# A nanobody against a Burkholderiaceae cupin protein

The target is a quercetin dioxygenase-like cupin family protein from Burkholderiaceae. Its site combines a helical face with neighbouring strands and loops, and the binder is a nanobody (VHH).

Target sequence: MKSHFLDDETITDNAIHIPAIGLDLKVYIEPTATQGRATLIETYDAPGFGPPIHRHENETEVFHVLQGRYLFEVNGERKVVQAGETLTALVGTTHRFVNIDDETSRMLVLISPGFDATCFFSQLRDVMADGIPDPVTLARLGAKWHIEFLGPPLKVEQ

Starting nanobody: EVQLVESGGRLVRTGGSLRLSCAASGFLGNIIWTGWFRQAPGKEREVVAAIYIVTRETWHADFVKGRFTISRDNAKNTVYLQMNSLKPEDTAVYYCAAGKRTPGGTVELYWGQGTQVTVSS

Backbone model:
């Protein structure tokens, strides 16, 4: 009889490192563990770093900050989200964020429906091996994953 | 449709400067970025620089950083490439390009006809 409780065997913590956007992440729950309904990751974001502006054609993302502070830009509107706070980027919402602390910030990201984050972020790592790539390279990766890349990472002036 | 017309390509000496222009016309809605590509003889077309329309933030290839600067005049729907400290390796046909969002969420590329830049020794 299989348990309906999640255990260490169903949770993966394989790390993926993407220096160009200051990102380390762990994929805790793959889509197969939720019958395609959800994916859970944790991000470790370096000070002053974050992803390019993007939107998911098919997924909603819920960001729960565990440590530090982020500046989020969602559909052009900016908001600071700190430890204990939660922000939702509904499907089709354009967003980016940047760590505005002087140390690593951390958050959980729930992605619904399930998204093959391990494969996607491994491919993103490869295209970002030499830094933020040109818009054509980002668009080609995005088309494969139904993600629109719409602009560069957010820069916070010091 | 989007139409892109480049101008300003010519022969210049090593160390010289040149400014390319790209005027955009037609249906310009949903353009995400405009930019410049180049194709040297016997080589593949490569991205030189781009500017995102909404944020006006720029991207430059490493091989041109510090020498080339992309900019845009929103009122004229014109993008420029200021090229300084030119080298013979910069000799190429320079193409203006735009990435336009489609209703299906993909990005279509639109191209100009190209303008020749030649840098002599």
């Amino acid at each position: 009889m299989k348990s309906h409780f999640l255990d260490d065997e169903t949770i993966t913590d394989n790390a993926i490192h993407i220096p160009a956007i200051g990102l380390d992440l762990k994929v805790y729950i793959e889509p197969t563990a939720t019958q395609g309904r959800a994916t859970l990751i944790e991000t470790y974001d370096a000070p002053g770093f974050g992803p390019p502006i993007h939107r998911h054609e098919n997924e909603t993302e819920v960001f729960h900050v565990l440590q530090g502070r982020y500046l989020f830009e969602v559909n052009g509107e900016r908001k600071v989200v700190q430890a204990g706070e939660t922000l939702t980027a509904l499907v089709g919402t354009t967003h980016r964020f940047v760590n505005i602390d002087d140390e690593t910030s951390r958050m959980l990201v729930l992605i619904s429906p399930g998204f093959d984050a391990t494969c996607f972020f491994s491919q993103l790592r490869d295209v970002m091996a030499d830094g933020i790539p040109d818009p054509v390279t980002l668009a080609r990766l995005g088309a494969k994953w139904h993600i629109e890349f719409l602009g560069p990472p957010l820069k916070v002036e010091q | 449709e989007v139409q892109l017309v480049e101008s300003g390509g010519r022969l210049v000496r090593t160390g010289g400067s040149l400014r390319l222009s790209c005027a955009a016309s037609g249906f310009l809605g949903n353009i995400i970025w405009t930019g410049w590509f180049r194709q040297a003889p016997g080589k593949e077309r490569e991205v030189v620089a781009a500017i995102y329309i909404v944020t006006r933030e720029t991207w430059h290839a490493d091989f041109v950083k510090g020498r080339f600067t992309i900019s845009r005049d929103n009122a004229k729907n014109t993008v420029y490439l200021q090229m300084n400290s030119l080298k013979p390796e910069d000799t190429a046909v320079y193409y203006c390009a735009a990435g336009k969002r489609t209703p299906g969420g993909t990005v279509e590329l639109y191209w100009g006809q190209g303008t020749q830049v030649t840098v002599s020794s």

On the target, the helix presents P135, V136 and A139, while the strands present nonpolar I53 and L150 alongside charged R55, R96 and E148. Numbering is sequential along each chain and follows no antibody scheme. All structures and shifts in binding described here are predictions, not measurements. Each mutant is compared with its parent, the best design up to that point.

## CDR2 between the helix and the strand

Y52->A is disfavored by the calculation. The parent's Y52 lies against target P135, L150, G151 and P152, a span that a methyl group is unlikely to cover. The mutant cannot be placed reliably, so its own contacts are unknown.

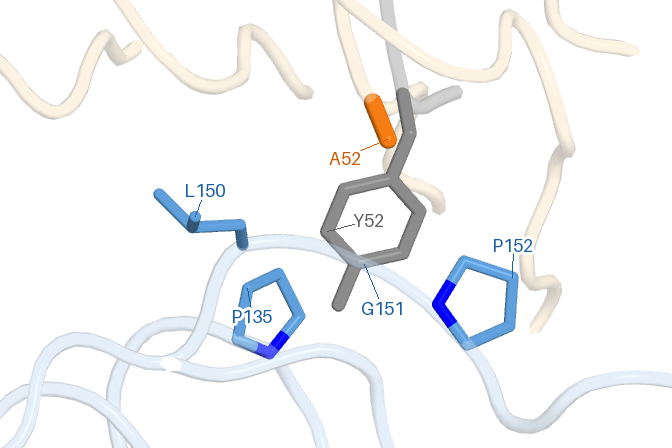
Y52->A, with the old side chain in gray, the new one in orange and target P135, L150, G151 and P152 in blue. Only one of the repeated predictions is pictured each time, with dashes for its possible hydrogen bonds; a bond that most other predictions lack is treated as absent in the text.

With Y52->L, the modelled interaction also gets weaker. No dependable pose emerges, but the result suggests that hydrophobic character alone does not replace the tyrosine.

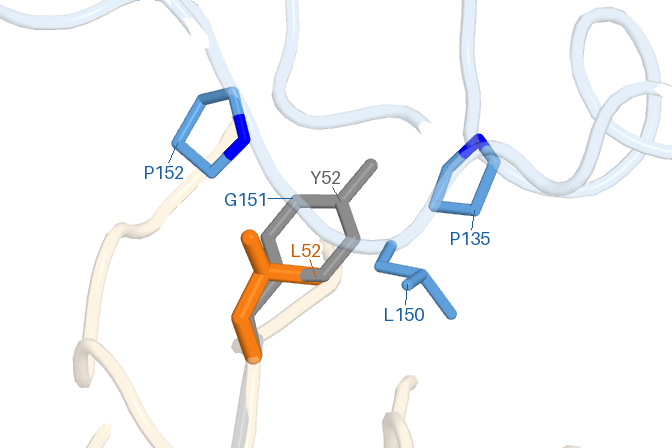
Y52->L, laid onto the parent's pose, with target P135, L150, G151 and P152.

The calculation disfavors Y52->M as well, again leaving the pose uncertain. Methionine is long and flexible but lacks the flat face that aromatic rings offer to proline and glycine.

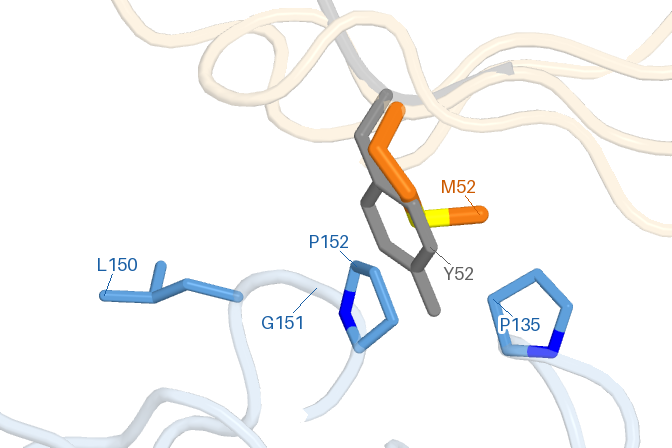
Y52->M beside target P135, L150, G151 and P152.

Y52->T likewise weakens the modelled interaction and gives no trustworthy pose. Threonine retains a hydroxyl, on a much shorter side chain. All four replacements remove the ring, which is probably what this surface needs, and Y52 stays.

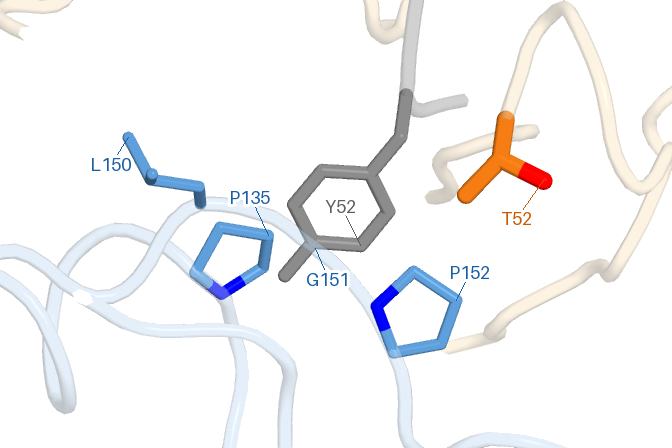
Y52->T beside target P135, L150, G151 and P152.

## The helix and the loop before it

W33->F, in CDR1, is favored by the calculation and is carried forward. Both rings rest on target P135 and V136, so the contacts do not explain the gain. The smaller ring may simply fit this nonpolar patch more comfortably.

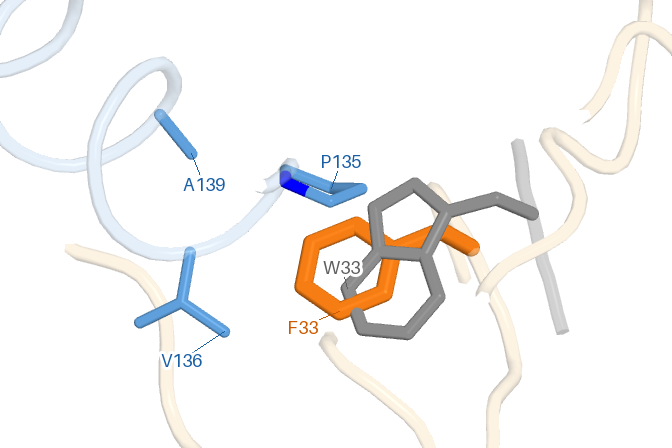
W33->F with target P135, V136 and A139.

The modelled interaction gets weaker with W59->Q in CDR2. Tryptophan hydrogen-bonds to the backbone of target I132 and P133 and covers P133, D134 and P135. Glutamine keeps only the bond to P133, suggesting that a polar group cannot stand in for the broad indole.

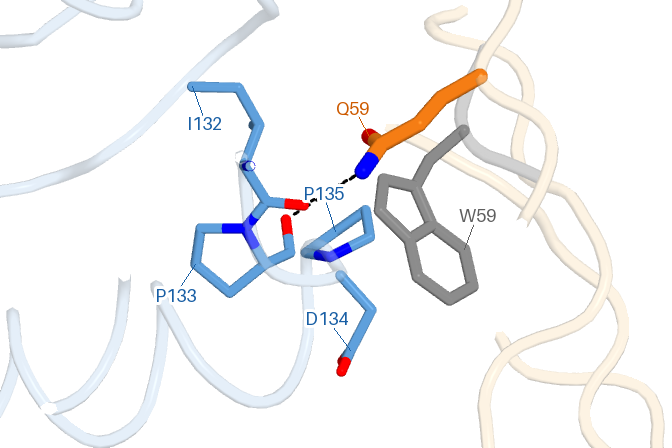
W59->Q with target I132, P133, D134 and P135.

L109->Y, in CDR3, is strongly disfavored by the calculation. Either residue touches target V136, and binder R101 gains contact with target E148, so no lost contact accounts for the penalty. Tyrosine may be too bulky or too polar here.

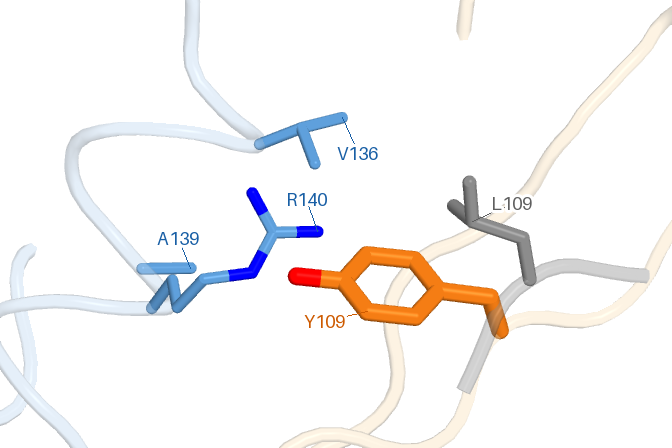
L109->Y with target V136, A139 and R140.

## CDR3 and CDR1 around the site

T102->L leaves the modelled interaction about the same and is not kept. Neither side chain at this CDR3 position steadily engages the target. Binder R101 again picks up target E148, without evident benefit.

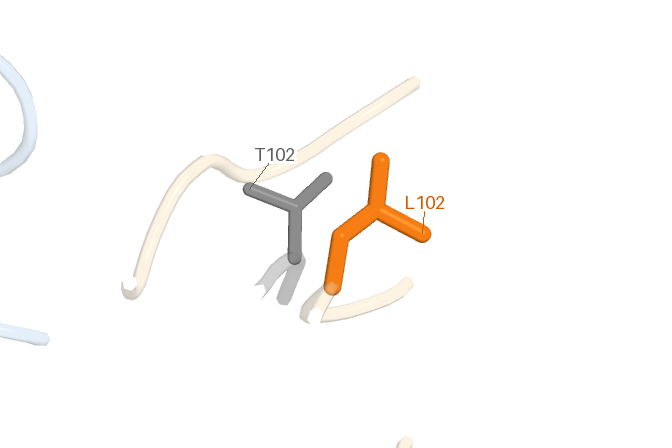
T102->L, with the parent laid onto the mutant's pose and no target residue near enough to draw.

The calculation is indifferent to V107->N in CDR3, so valine remains. Both residues sit against target A139, a contact that apparently tolerates a polar side chain of similar size. The contact between binder R101 and target E148 appears here too.

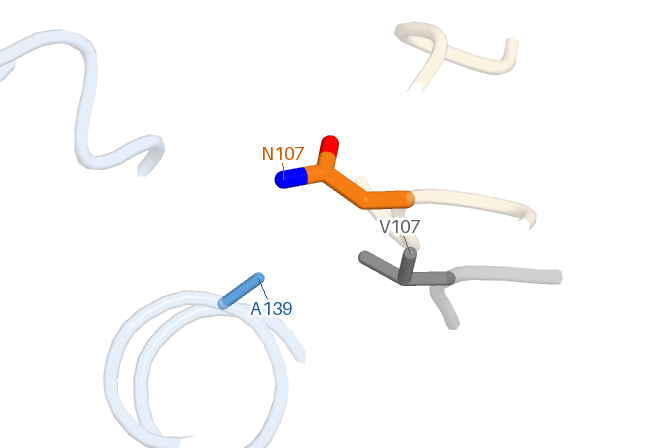
V107->N beside target A139.

I31->V, in CDR1, is neither favored nor disfavored, and the parent stands. The position makes no lasting target contact before or after, which plausibly explains why trimming it matters little.

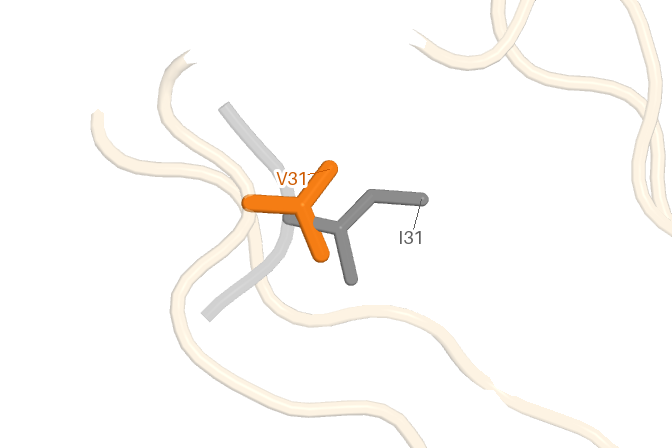
I31->V, with no target residue close enough to show.

## The strand surface and the helical patch

With V54->E in CDR2, the modelled interaction gets much stronger, and this mutant becomes the parent. Valine has no steady partner, whereas glutamate forms a salt bridge with target R55. Elsewhere, binder E57 gains contact with target I53 and binder R101 with target A143, while binder W59 loses its hydrogen bond to the target I132 backbone. The new charge pair is the likeliest source of the gain.

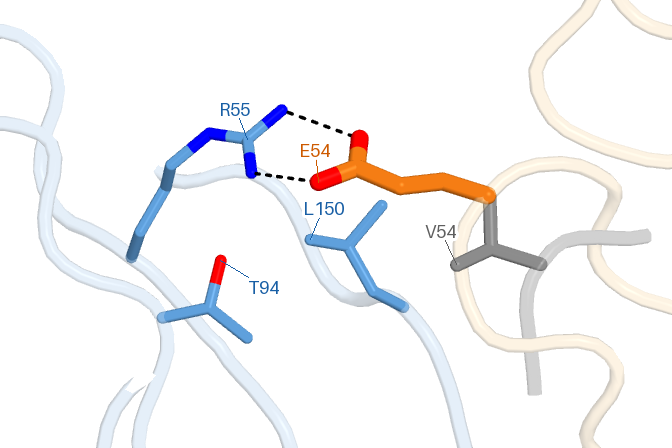
V54->E with target R55, T94 and L150.

F33->M makes little difference to the calculation, and F33 is retained. Methionine covers the same target P135 and V136, so a ring seems unnecessary here. Binder Y52 gains target F149 and binder R101 gains target E148, but binder E54 comes near the like charge of E148. Packing is also lost between binder T55 and target I53, and between binder W59 and target P133. These shifts may cancel out.

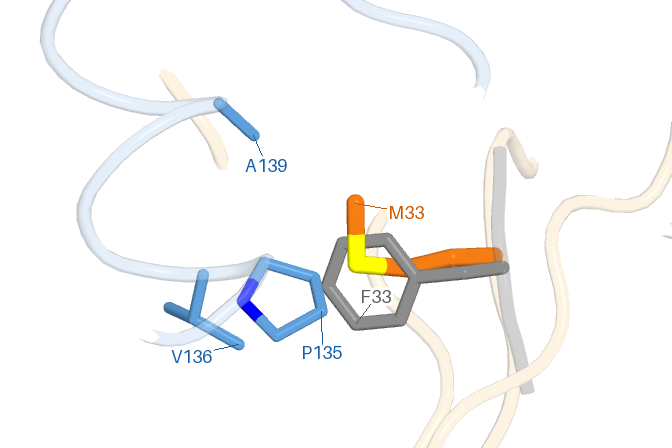
F33->M with target P135, V136 and A139.

E54->M is disfavored by the calculation, so glutamate stays. The salt bridge to target R55 gives way to nonpolar contact with I53 and L150, and the nanobody shifts. Binder I32 now meets target E148 and L150, and binder Y52 meets P152, but binder T55 loses its packing against target I53 and L150 and its bond to the L150 backbone. Since both valine and methionine trail glutamate, charge appears to matter more than nonpolar bulk at position 54.

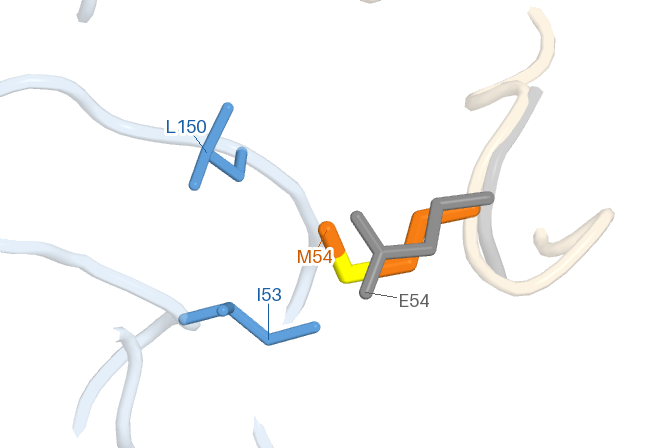
E54->M with target I53 and L150, the parent being laid onto the mutant's pose.

## CDR3, CDR1 and the far end of the helix

The calculation favors G99->V in CDR3, and the change joins the parent. Neither residue holds a steady target contact, and the mutant loses the packing of binder Y52 against target P135 and of binder W59 against P133. The contacts therefore offer no explanation. Valine might restrain the loop, since it allows less backbone freedom than glycine.

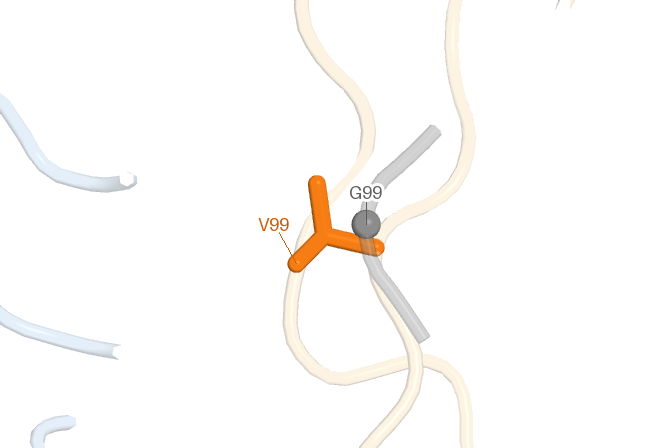
G99->V, with no target residue within drawing distance.

After I32->V in CDR1, the modelled interaction is essentially unchanged, and isoleucine is kept. I32 only grazes target E148, F149 and L150, while valine settles against E148. This exchange of modest contacts seems to count for little.

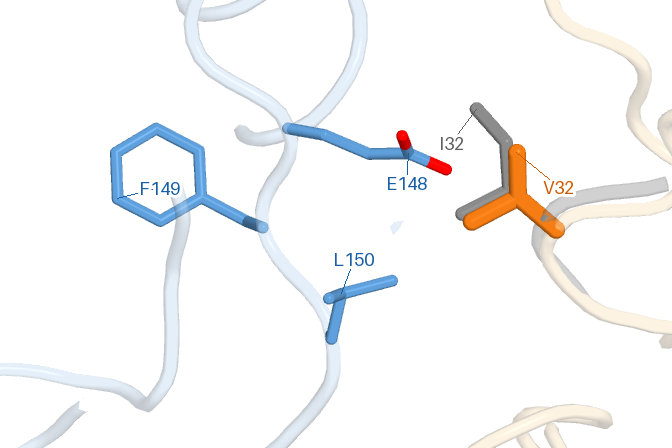
I32->V with target E148, F149 and L150.

G105->W, in CDR3, comes out about level in the calculation and is not adopted. Glycine makes a backbone-to-backbone hydrogen bond with target K144. Tryptophan instead leans on target E57 and H146 and hydrogen-bonds to H146. Meanwhile, binder R101 gains a salt bridge to target E148 but loses its contact with A143 and its bond to the I147 backbone. The large ring apparently trades one set of interactions for another of similar worth.

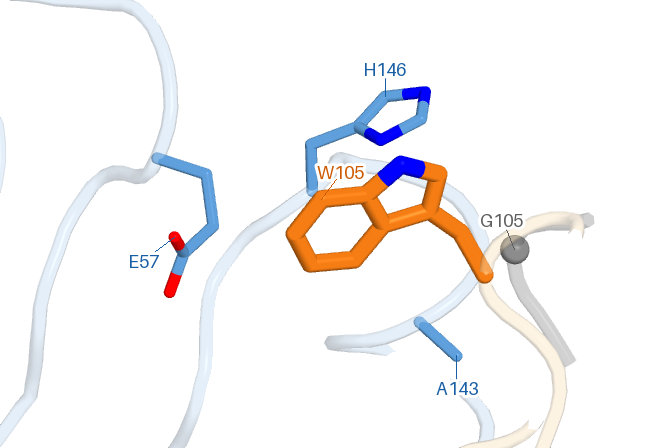
G105->W with target E57, A143 and H146.

The modelled interaction holds steady with R101->K in CDR3, so arginine remains. Arginine forms a salt bridge with target E57, touches A143 and hydrogen-bonds to the I147 backbone. Lysine pairs with both target E57 and E148 and lies against the latter. Either cation seems to suit this acidic patch.

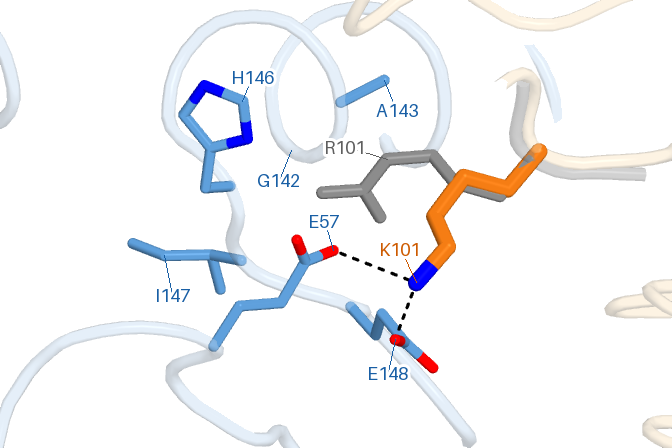
R101->K with target E57, G142, A143, H146, I147 and E148.

## The whole interface

The best design is W33->F + V54->E + G99->V. The calculation strongly favors it over the starting nanobody, and its interface is predicted with confidence.

Final nanobody: EVQLVESGGRLVRTGGSLRLSCAASGFLGNIIFTGWFRQAPGKEREVVAAIYIETRETWHADFVKGRFTISRDNAKNTVYLQMNSLKPEDTAVYYCAAVKRTPGGTVELYWGQGTQVTVSS

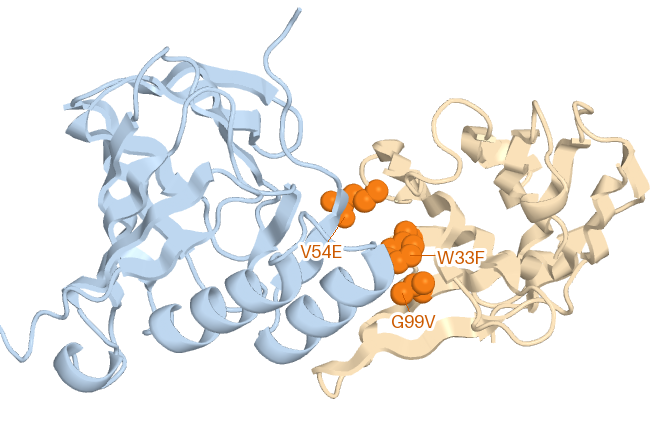
The final complex, with the target in pale blue, the binder in pale orange and side chains that differ from the start as orange spheres.

The predictions favor a binder that combines aromatic packing with complementary charge. In CDR2, this means Y52 against target L150 and G151, W59 against target D134 and P135, and an acidic residue, E54, facing target R55. The helical patch at P135 and V136 prefers moderately sized nonpolar partners: phenylalanine or methionine at binder position 33 and leucine at 109. In CDR3, valine is preferred to glycine at 99, probably indirectly, and arginine and lysine serve about equally at 101.

Other modelled contacts are untested by any change. Binder F37, V47 and A50 meet target V136, D134 and P135, respectively, binder T55 bonds to the target L150 backbone, and binder E57 pairs with target R96.

The predictions argue against removing the rings at binder positions 52 and 59, placing a nonpolar residue at 54 and, especially, putting tyrosine at 109. The changes tried at 31, 32, 102, 105 and 107 bring no predicted advantage, even where they create new contacts.